A surface that mixes acidic side chains and exposed backbone with aromatic rings, a leucine and a proline poses a double problem. A binder must replace the hydrogen bonds that polar groups lose with water while fitting closely against their nonpolar neighbours. Here that surface belongs to the Rho-binding antiterminator of Pseudoalteromonas, and the binder is an antibody Fv. All structures and binding effects described are computed predictions, not laboratory measurements.

Target sequence: MLSCEQHDYLEVACVYHFELEVTTTDGHSYLGLAKDVRYENKTQCLVLESGSVQNAVSIAQITSLVALTDNPYFQRVDAGF

Starting antibody: VH: QVQLQQSGPELVKPGVSVKISCKASGYTFTDHNIYWVKQRPGQGLEWIGWIFPSEGYAKYNEKFKGKATLTADTSSSTASMQLSSLTSEDSAVYFCARGRFGIMAYWGQGTSVTVSS VL: DIVLTQSPASLAVSLGQRATISCRASESVSDSGSRNVNWYQQKPGQPPKLLIYRASNLESGIPARFSGSGSRTDFTLTINPVEADDVATYYCQQKRDGTYTFGSGTKLEIK

A model of the two together, with the target as the first chain:
């Protein structure tokens, strides 16, 4: 379950289409434009777009969220936050 | 297809202000920031600041606070920089650039500003 | 503020040989090993052109003879083999906390 603060960061990123670098518990990193937060198979996922490809990243597995788009809201959010 | 078209050269007197424009095309203007960079003749590159067009929020290099003012007009897809109280130190070529994943990937052609006494 | 020191300031290389340009940051340009260093080429009268992003990624449309490496404080741009079209000034650039710094530049010439 997302904290209120974590949910706000993802919402802002999706509203403004931030370019993100997202790292997951398995050590993989995903680069893409934040598009949406969706439920897939009872799991909340962040949808990232890179070119014509979309990746759904399980939010529960995110260990870091980096805004590569310079913005007034956040630069980096780490898991265990 | 991403294009940034800057306004033409400026020859101005000390103490006045000048406004440089950067018209963007080939992408959704509000999805990417515009960066501004200064280059004095025969010298290196110096970051001035960036603007977040959706909110009109700008962040500046401390050296340029009070000198540069960044704005964005989303209806015309145009970013602008105003330089105030011009001195000979402001004579330079000024570039705008569009970000891609925090990288200045697409550049305008540059605008020459010459401050003559 | 991070200072980027490039070396050498100028470099003369024979056609077909290897050119190596160094960029050193006064402190780590990333936390956790991230490599937020980019390389640009600039010819007289032209805007800078992106060559390498995030230390080692080749920009689309740039010849494979350009490559980048390094991490934390020490970064390198390599041109191998050098061709006549490579006469230009090269700049490294870093980003940290929404602020940007360029290196002092390295001018490449052909001998």
């Amino acid at each position: 379950m997302l904290s209120c603060e974590q949910h706000d960061y993802l919402e802002v990123a999706c509203v403004y289409h931030f370019e993100l670098e997202v790292t997951t518990t398995d050590g993989h990193s995903y680069l893409g434009l934040a598009k949406d937060v969706r439920y897939e198979n009872k799991t909340q996922c962040l949808v990232l777009e890179s070119g014509s490809v979309q990746n759904a990243v399980s939010i529960a597995q995110i260990t870091s969220l980096v805004a590569l788009t310079d913005n007034p809201y956040f630069q980096r959010v780490d898991a265990g936050f | 297809q991403v294009q940034l078209q800057q306004s033409g050269p400026e020859l101005v007197k000390p103490g006045v202000s000048v406004k440089i424009s950067c018209k963007a095309s080939g992408y959704t203007f509000t999805d990417h920031n515009i960066y501004w960079v200064k280059q004095r003749p025969g010298q290196g590159l110096e970051w001035i600041g960036w603007i977040f067009p959706s909110e009109g929020y700008a962040k500046y290099n401390e050296k340029f606070k009070g000198k540069a003012t960044l704005t964005a007009d989303t209806s015309s897809s145009t970013a602008s920089m105003q330089l105030s109280s011009l001195t000979s130190e402001d004579s330079a070529v000024y570039f705008c650039a569009r970000g891609r994943f925090g990288i200045m990937a697409y550049w305008g052609q540059g605008t020459s500003v010459t401050v003559s006494s | 503020d991070i200072v980027l020191t490039q070396s050498p300031a100028s470099l003369a290389v024979s056609l077909g040989q290897r050119a190596t340009i160094s960029c050193r940051a006064s402190e780590s340009v990333s936390d956790s090993g991230s490599r937020n260093v980019n390389w640009y080429q600039q010819k007289p009268g032209q805007p800078p052109k992106l060559l390498i992003y995030r230390a080692s990624n080749l920009e689309s449309g740039i010849p494979a003879r350009f490559s980048g490496s390094g991490s934390r404080t020490d970064f390198t741009l390599t041109i191998n083999p050098v061709e006549a079209d490579d006469v230009a000034t090269y700049y490294c650039q870093q980003k940290r906390d929404g602020t940007y710094t360029f290196g002092s530049g390295t001018k490449l010439e052909i001998k």

Antibody residues are marked HC (heavy chain) or LC (light chain) and numbered sequentially along each chain; unmarked residues belong to the target. Each round is compared with the working design, the best so far.

## Round 1: HC 31, 52 and 100

We begin with HC Asp31→Glu, HC Phe52→Tyr and HC Arg100→Ser. The aspartate hydrogen-bonds to His17, the phenylalanine rests against Tyr16, Phe18, Asn71 and Pro72, and the arginine grazes Glu19. The predicted verdict on binding: greatly worsened. No reliable docking emerges, so the cause cannot be traced to one mutation.

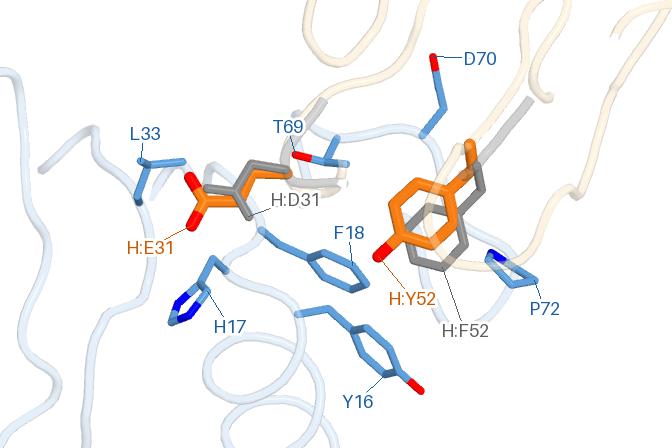
HC Phe52→Tyr and HC Asp31→Glu near Tyr16, His17, Phe18 and Pro72, with old side chains gray, new ones orange and target residues blue. Each close-up shows one of several predicted models, with close polar atoms joined by dashes; a bond that most other predictions lack is treated as absent in the text.

## Round 2: HC 31

HC Asp31→Gly removes the CDR-H1 side chain that lies against His17 and hydrogen-bonds to it. Once it is introduced, the antibody becomes a weaker binder in the model. Glycine keeps no lasting target contact, suggesting that a side chain is useful here.

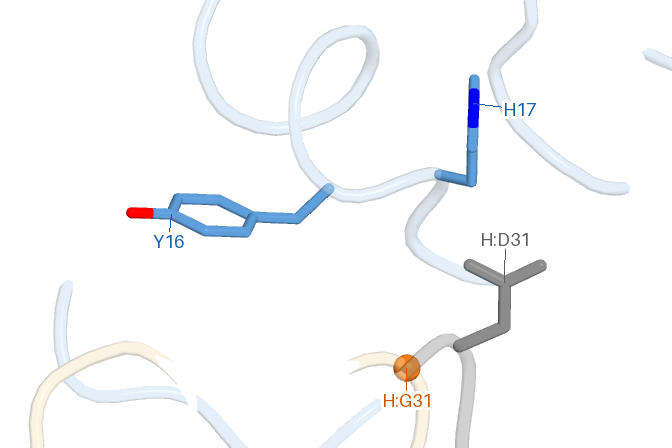
HC Asp31→Gly beside Tyr16 and His17.

## Round 3: LC 97, 98 and 100

CDR-L3 is changed by LC Asp97→Arg, LC Gly98→Asp and LC Tyr100→Asn. The aspartate brushes Gln75, the glycine brushes Asp70 and Gln75, and the tyrosine sits against Asp70 and hydrogen-bonds to it. What follows for predicted binding is severe impairment. The complex cannot be modelled with confidence, but replacing a partner of Asp70 while adding negative charge nearby is a plausible cause.

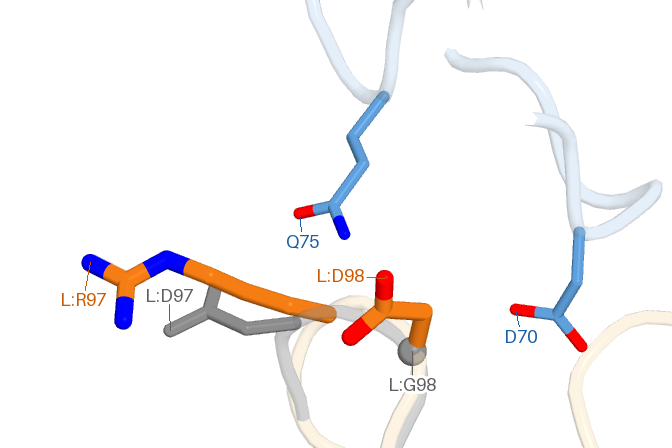
LC Gly98→Asp and LC Asp97→Arg, overlaid on the earlier pose near Asp70 and Gln75.

## Round 4: HC 54 and 57

In CDR-H2, HC Ser54→Asp alters a contact with Tyr16, and HC Tyr57→Phe one with Pro72. Introducing them is expected to lower binding sharply. Both new residues keep those partners, so the contacts do not explain the loss. Shedding water from a carboxylate beside an aromatic ring may be costly, or the lost hydroxyl may matter.

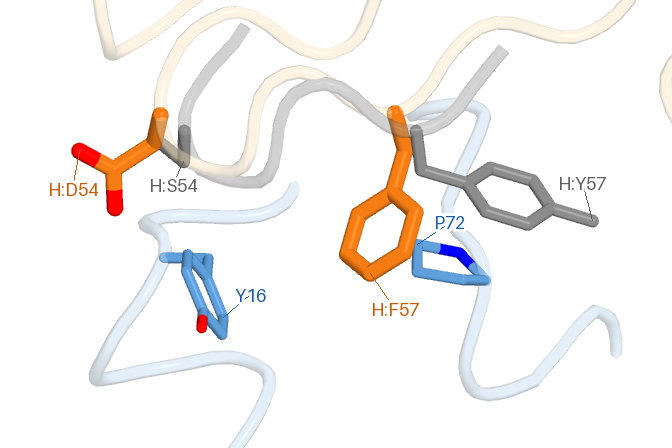
HC Tyr57→Phe and HC Ser54→Asp with Pro72 and Tyr16.

## Round 5: LC 95 and 97

LC Lys95→His replaces a salt bridge partner of Asp70 that also hydrogen-bonds to the Leu68 backbone, while LC Asp97→Tyr replaces a light touch on Gln75. The pair seems to diminish predicted affinity greatly, leaving the docking uncertain. Histidine is shorter than lysine and mostly neutral, so it may be unable to serve both partners.

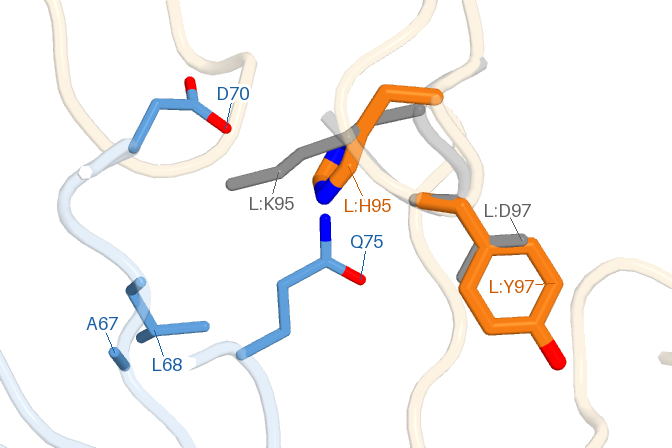
LC Lys95→His and LC Asp97→Tyr, overlaid on the earlier pose near Leu68, Asp70 and Gln75.

## Round 6: HC 100, LC 95 and 98

Next come HC Arg100→Thr, LC Lys95→Arg and LC Gly98→Leu. The lysine links Leu68 and Asp70, the arginine skims Glu19, and the glycine skims Asp70 and Gln75. The computed verdict: much worse binding. No dependable pose results. Although LC 95 stays positive, two larger side chains might crowd the space around Asp70.

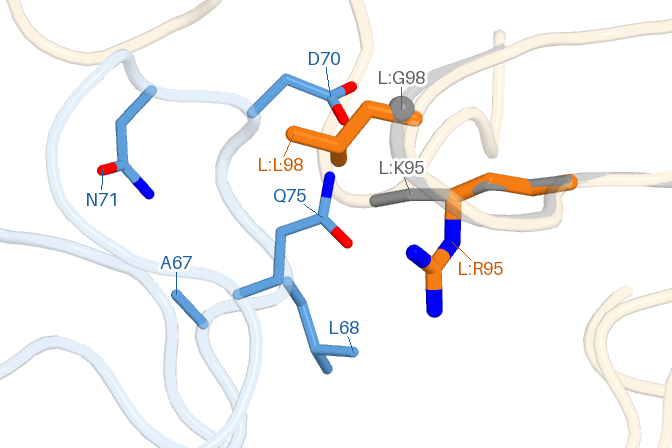
LC Lys95→Arg and LC Gly98→Leu, overlaid on the earlier pose near Leu68, Asp70 and Gln75.

## Round 7: HC 35 and 102

HC Tyr35→Pro changes a hydrogen-bond partner of Asp70, and HC Gly102→Tyr changes the CDR-H3 residue that pairs backbone to backbone with Leu68. With both in place, the antibody is predicted to be a far weaker binder. Its placement is unresolved. Proline cannot donate a hydrogen bond, and a bulky ring could obstruct the close approach that backbone pairing needs.

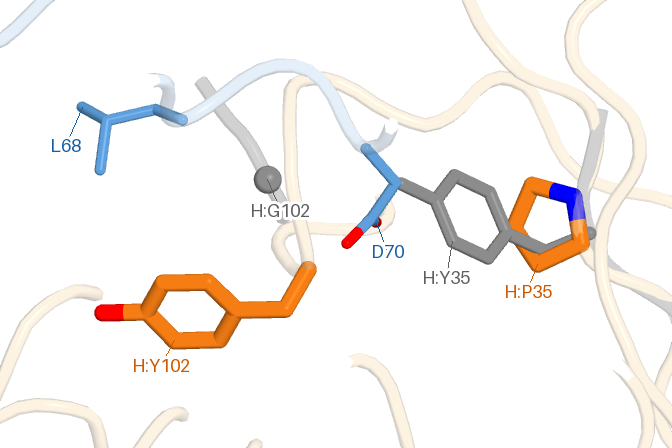
HC Gly102→Tyr and HC Tyr35→Pro, overlaid on the earlier pose near Leu68 and Asp70.

## Round 8: HC 100 and LC 98

HC Arg100→Pro and LC Gly98→Pro change residues that only graze the target, at Glu19 and at Asp70 and Gln75 respectively. A large impairment of modelled binding follows, with no trustworthy complex. Proline restricts the backbone and may distort loops whose neighbouring residues make closer contacts.

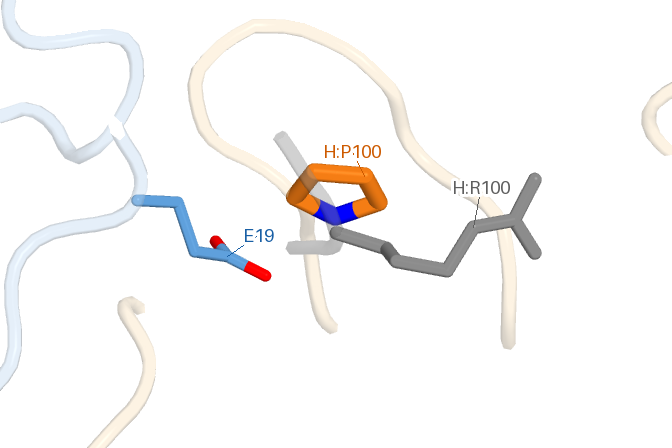
HC Arg100→Pro, overlaid on the earlier pose beside Glu19.

## Round 9: HC 32 and 101, LC 100

This round combines HC His32→Ala, HC Phe101→Pro and LC Tyr100→Glu. The histidine brushes Glu19, and the tyrosine hydrogen-bonds to Asp70. The phenylalanine lies against Glu19, Leu31, Gly32 and Leu68, its backbone bonding to Glu19. Introducing the three is predicted to lower binding.

The alanine makes no stable contact, the proline meets Glu19 and Thr69, and the glutamate puts negative charge beside Asp70. LC Arg54 gains a salt bridge to Glu19, but hydrogen bonds from HC Asp31 to His17 and LC Lys95 to Leu68 disappear. These losses and the repulsion probably outweigh the gains.

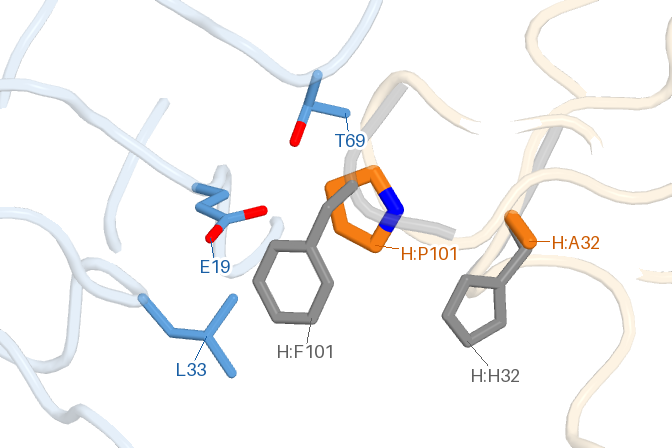
HC Phe101→Pro and HC His32→Ala near Glu19 and Thr69, with the old binder overlaid on the new pose.

## Round 10: HC 59 and 101

HC Lys59→Ile alters a residue with no persistent target contact, and HC Phe101→Val removes the ring spanning Glu19, Leu31, Gly32 and Leu68. Together they appear to diminish computed affinity severely. Without a credible pose, the reason remains open.

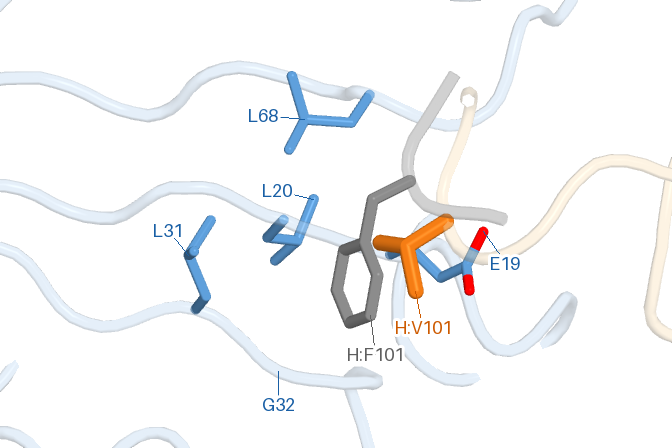
HC Phe101→Val, overlaid on the earlier pose near Glu19, Leu31, Gly32 and Leu68.

## Round 11: HC 35 and 57

HC Tyr35→Asn and HC Tyr57→Gln replace the rings that hydrogen-bond to Asp70 and lean on Pro72, respectively. The predicted verdict: binding strongly worsened. The docking is again uncertain. Asparagine may be too short to reach Asp70, and glutamine lacks a flat aromatic face for proline.

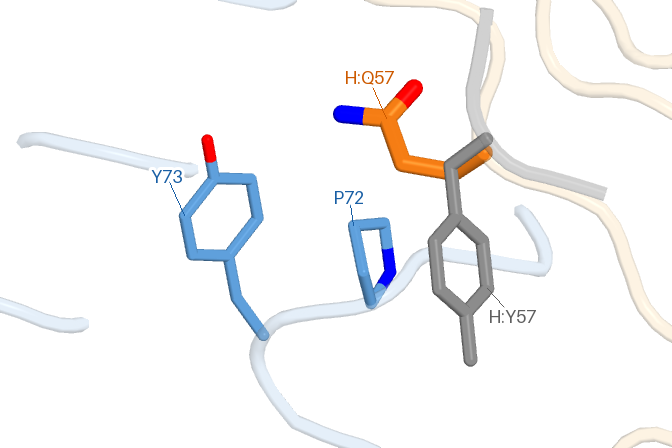
HC Tyr57→Gln, overlaid on the earlier pose near Pro72 and Tyr73.

## Round 12: HC 31

HC Asp31→Ile makes the hydrogen-bond partner of His17 nonpolar. Once it is introduced, the antibody becomes a tighter binder in the prediction. Isoleucine gives up the hydrogen bond but still rests against His17. Since glycine did worse, nonpolar bulk seems more useful here than either a charge or a gap. This becomes the working design.

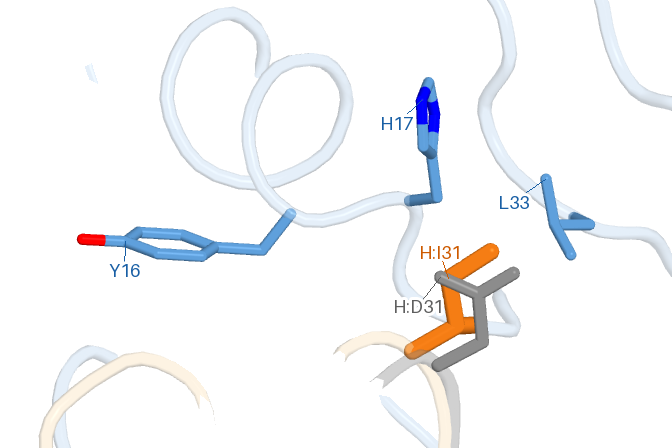
HC Asp31→Ile beside Tyr16 and His17.

## Round 13: HC 54 and 101

HC Ser54→Ala removes a hydroxyl beside Tyr16, and HC Phe101→Gly removes the ring against Glu19, Leu31, Gly32 and Leu68. What follows for predicted binding is enhancement.

Alanine stays against Tyr16, while glycine only skims Glu19, Leu68 and Thr69. LC Arg54 forms a salt bridge with Glu19, LC Ser34 hydrogen-bonds to Glu21, HC Glu55 shifts its packing from Tyr16 to Tyr73, and HC Ile31 leaves His17. Losing the ring may let the light chain approach, although round 9 gained the same salt bridge without an overall benefit. Neither mutation is tested alone, and both are carried forward.

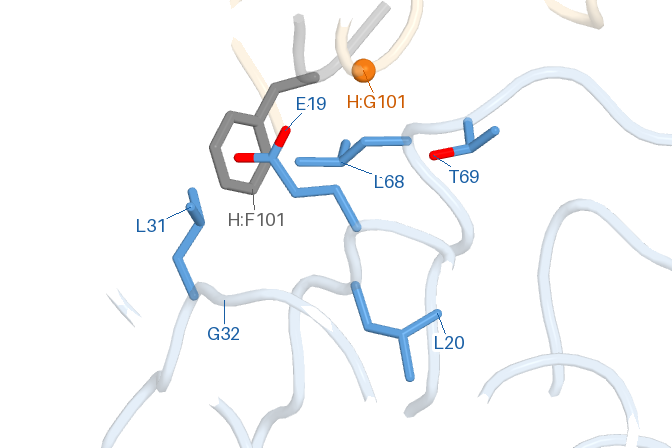
HC Phe101→Gly near Glu19, Leu31, Leu68 and Thr69.

## Round 14: HC 33

HC Asn33→Ser shortens a side chain that hydrogen-bonds to the Asp70 backbone. Introducing it is expected to lower binding. Serine keeps that bond, HC Tyr35 settles against Asp70 and HC Glu55 against Pro72, while HC Phe52 leaves Tyr73. These shifts offer no clear explanation, and the asparagine stays.

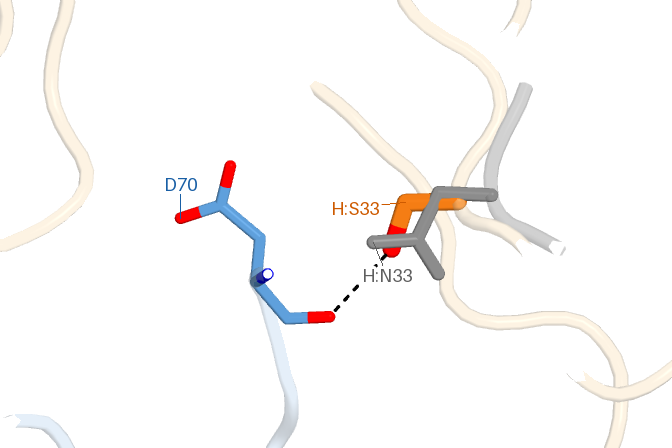
HC Asn33→Ser beside Asp70.

## Round 15: HC 52 and 55, LC 54

Here we make HC Phe52→Leu, HC Glu55→Val and LC Arg54→Ser. The phenylalanine nestles among Tyr16, Phe18, Pro72 and Tyr73, the glutamate hydrogen-bonds to both tyrosines, and the arginine pairs with Glu19. The set seems to diminish modelled affinity drastically, and no convincing complex forms. Removing an aromatic ring, hydrogen bonds and a salt bridge together probably leaves too little support.

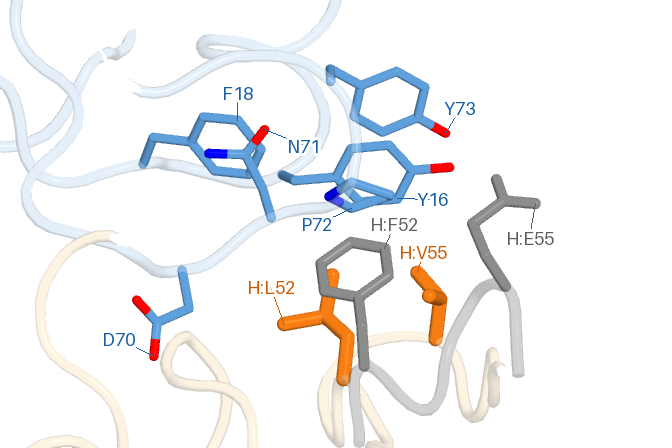
HC Phe52→Leu and HC Glu55→Val near Tyr16, Phe18, Pro72 and Tyr73.

## Round 16: HC 103, LC 36 and 98

The mutations are HC Ile103→Val, LC Asn36→Phe and LC Gly98→Ser. The first two positions have no lasting target contact, and the glycine brushes Asp70 and Gln75. The computed verdict on binding: improved.

The phenylalanine now lies against Leu68 and the serine hydrogen-bonds to Asp70, though the valine makes no regular contact and HC Phe52 leaves Tyr73. Covering a leucine and giving a carboxylate another donor could both help, but their shares cannot be separated. All three join the working design.

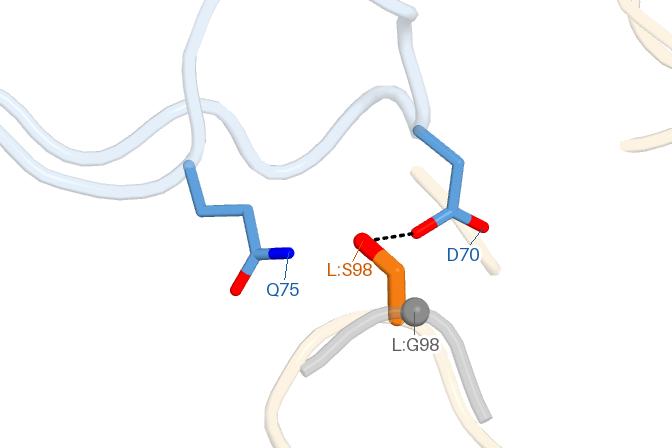
LC Gly98→Ser near Asp70 and Gln75.

## Round 17: HC 31 and 101, LC 95

HC Ile31→Val trims a residue now against Tyr16, HC Gly101→Thr enlarges one skimming Glu19, Leu68 and Thr69, and LC Lys95→Arg replaces the link between Leu68 and Asp70. Once they are introduced, the antibody is predicted to be a weaker binder.

Valine only grazes Tyr16. Threonine hydrogen-bonds to Glu19 and touches Leu68, and arginine keeps the lysine's interactions while adding packing with Leu68. The added contacts do not explain the decline; the looser fit at Tyr16 may contribute.

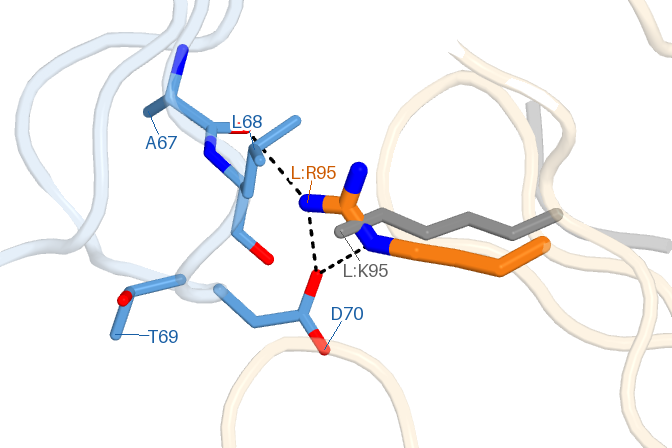
LC Lys95→Arg beside Leu68 and Asp70.

## What the predictions favor

The best design comes from round 16 and carries HC Asp31→Ile, HC Ser54→Ala, HC Phe101→Gly, HC Ile103→Val, LC Asn36→Phe and LC Gly98→Ser. It is predicted to bind far better than the start, with a confidently modelled interface.

Final antibody: VH: QVQLQQSGPELVKPGVSVKISCKASGYTFTIHNIYWVKQRPGQGLEWIGWIFPAEGYAKYNEKFKGKATLTADTSSSTASMQLSSLTSEDSAVYFCARGRGGVMAYWGQGTSVTVSS VL: DIVLTQSPASLAVSLGQRATISCRASESVSDSGSRFVNWYQQKPGQPPKLLIYRASNLESGIPARFSGSGSRTDFTLTINPVEADDVATYYCQQKRDSTYTFGSGTKLEIK

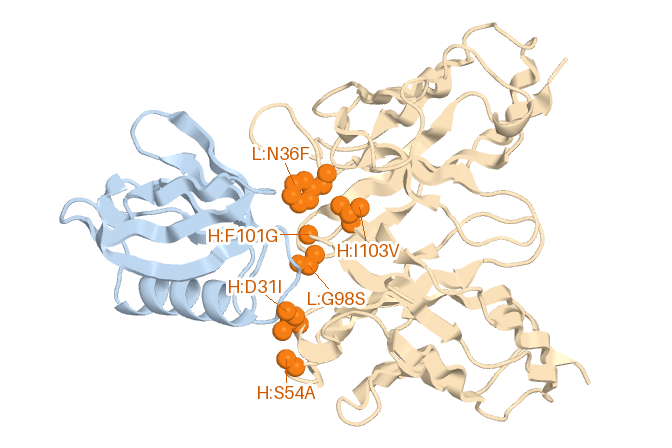
The final complex, with the target pale blue, the binder pale orange and side chains that differ from the start as orange spheres.

The predictions favor surrounding the target's Asp70 with hydrogen-bond donors and positive charge. HC Tyr35, LC Ser98, LC Tyr100 and LC Lys95 supply these, while HC Asn33 bonds to its backbone and HC Trp50 lies against it. Nearby, Leu68 takes backbone-directed hydrogen bonds from HC Gly102 and LC Lys95, and nonpolar cover from LC Phe36.

The patch formed by helical Tyr16 and loop residues Phe18 and Pro72 favors nonpolar and aromatic partners: HC Ile31, HC Ala54, HC Phe52 and HC Tyr57. HC Glu55 accepts hydrogen bonds from Tyr16 and Tyr73. The strand residues Glu19 and Arg76 take opposite charges, from LC Arg54 and LC Asp31. At HC 101, glycine accompanies the best results.

The predictions disfavor acidic residues near Asp70 or at HC 54, prolines in the contact loops, bulk at HC 102 and the loss of aromatic contacts around Pro72. These warnings come from combined mutations and are tentative. The single mutations give firmer guidance: keep asparagine at HC 33, and prefer a substantial nonpolar side chain to glycine at HC 31.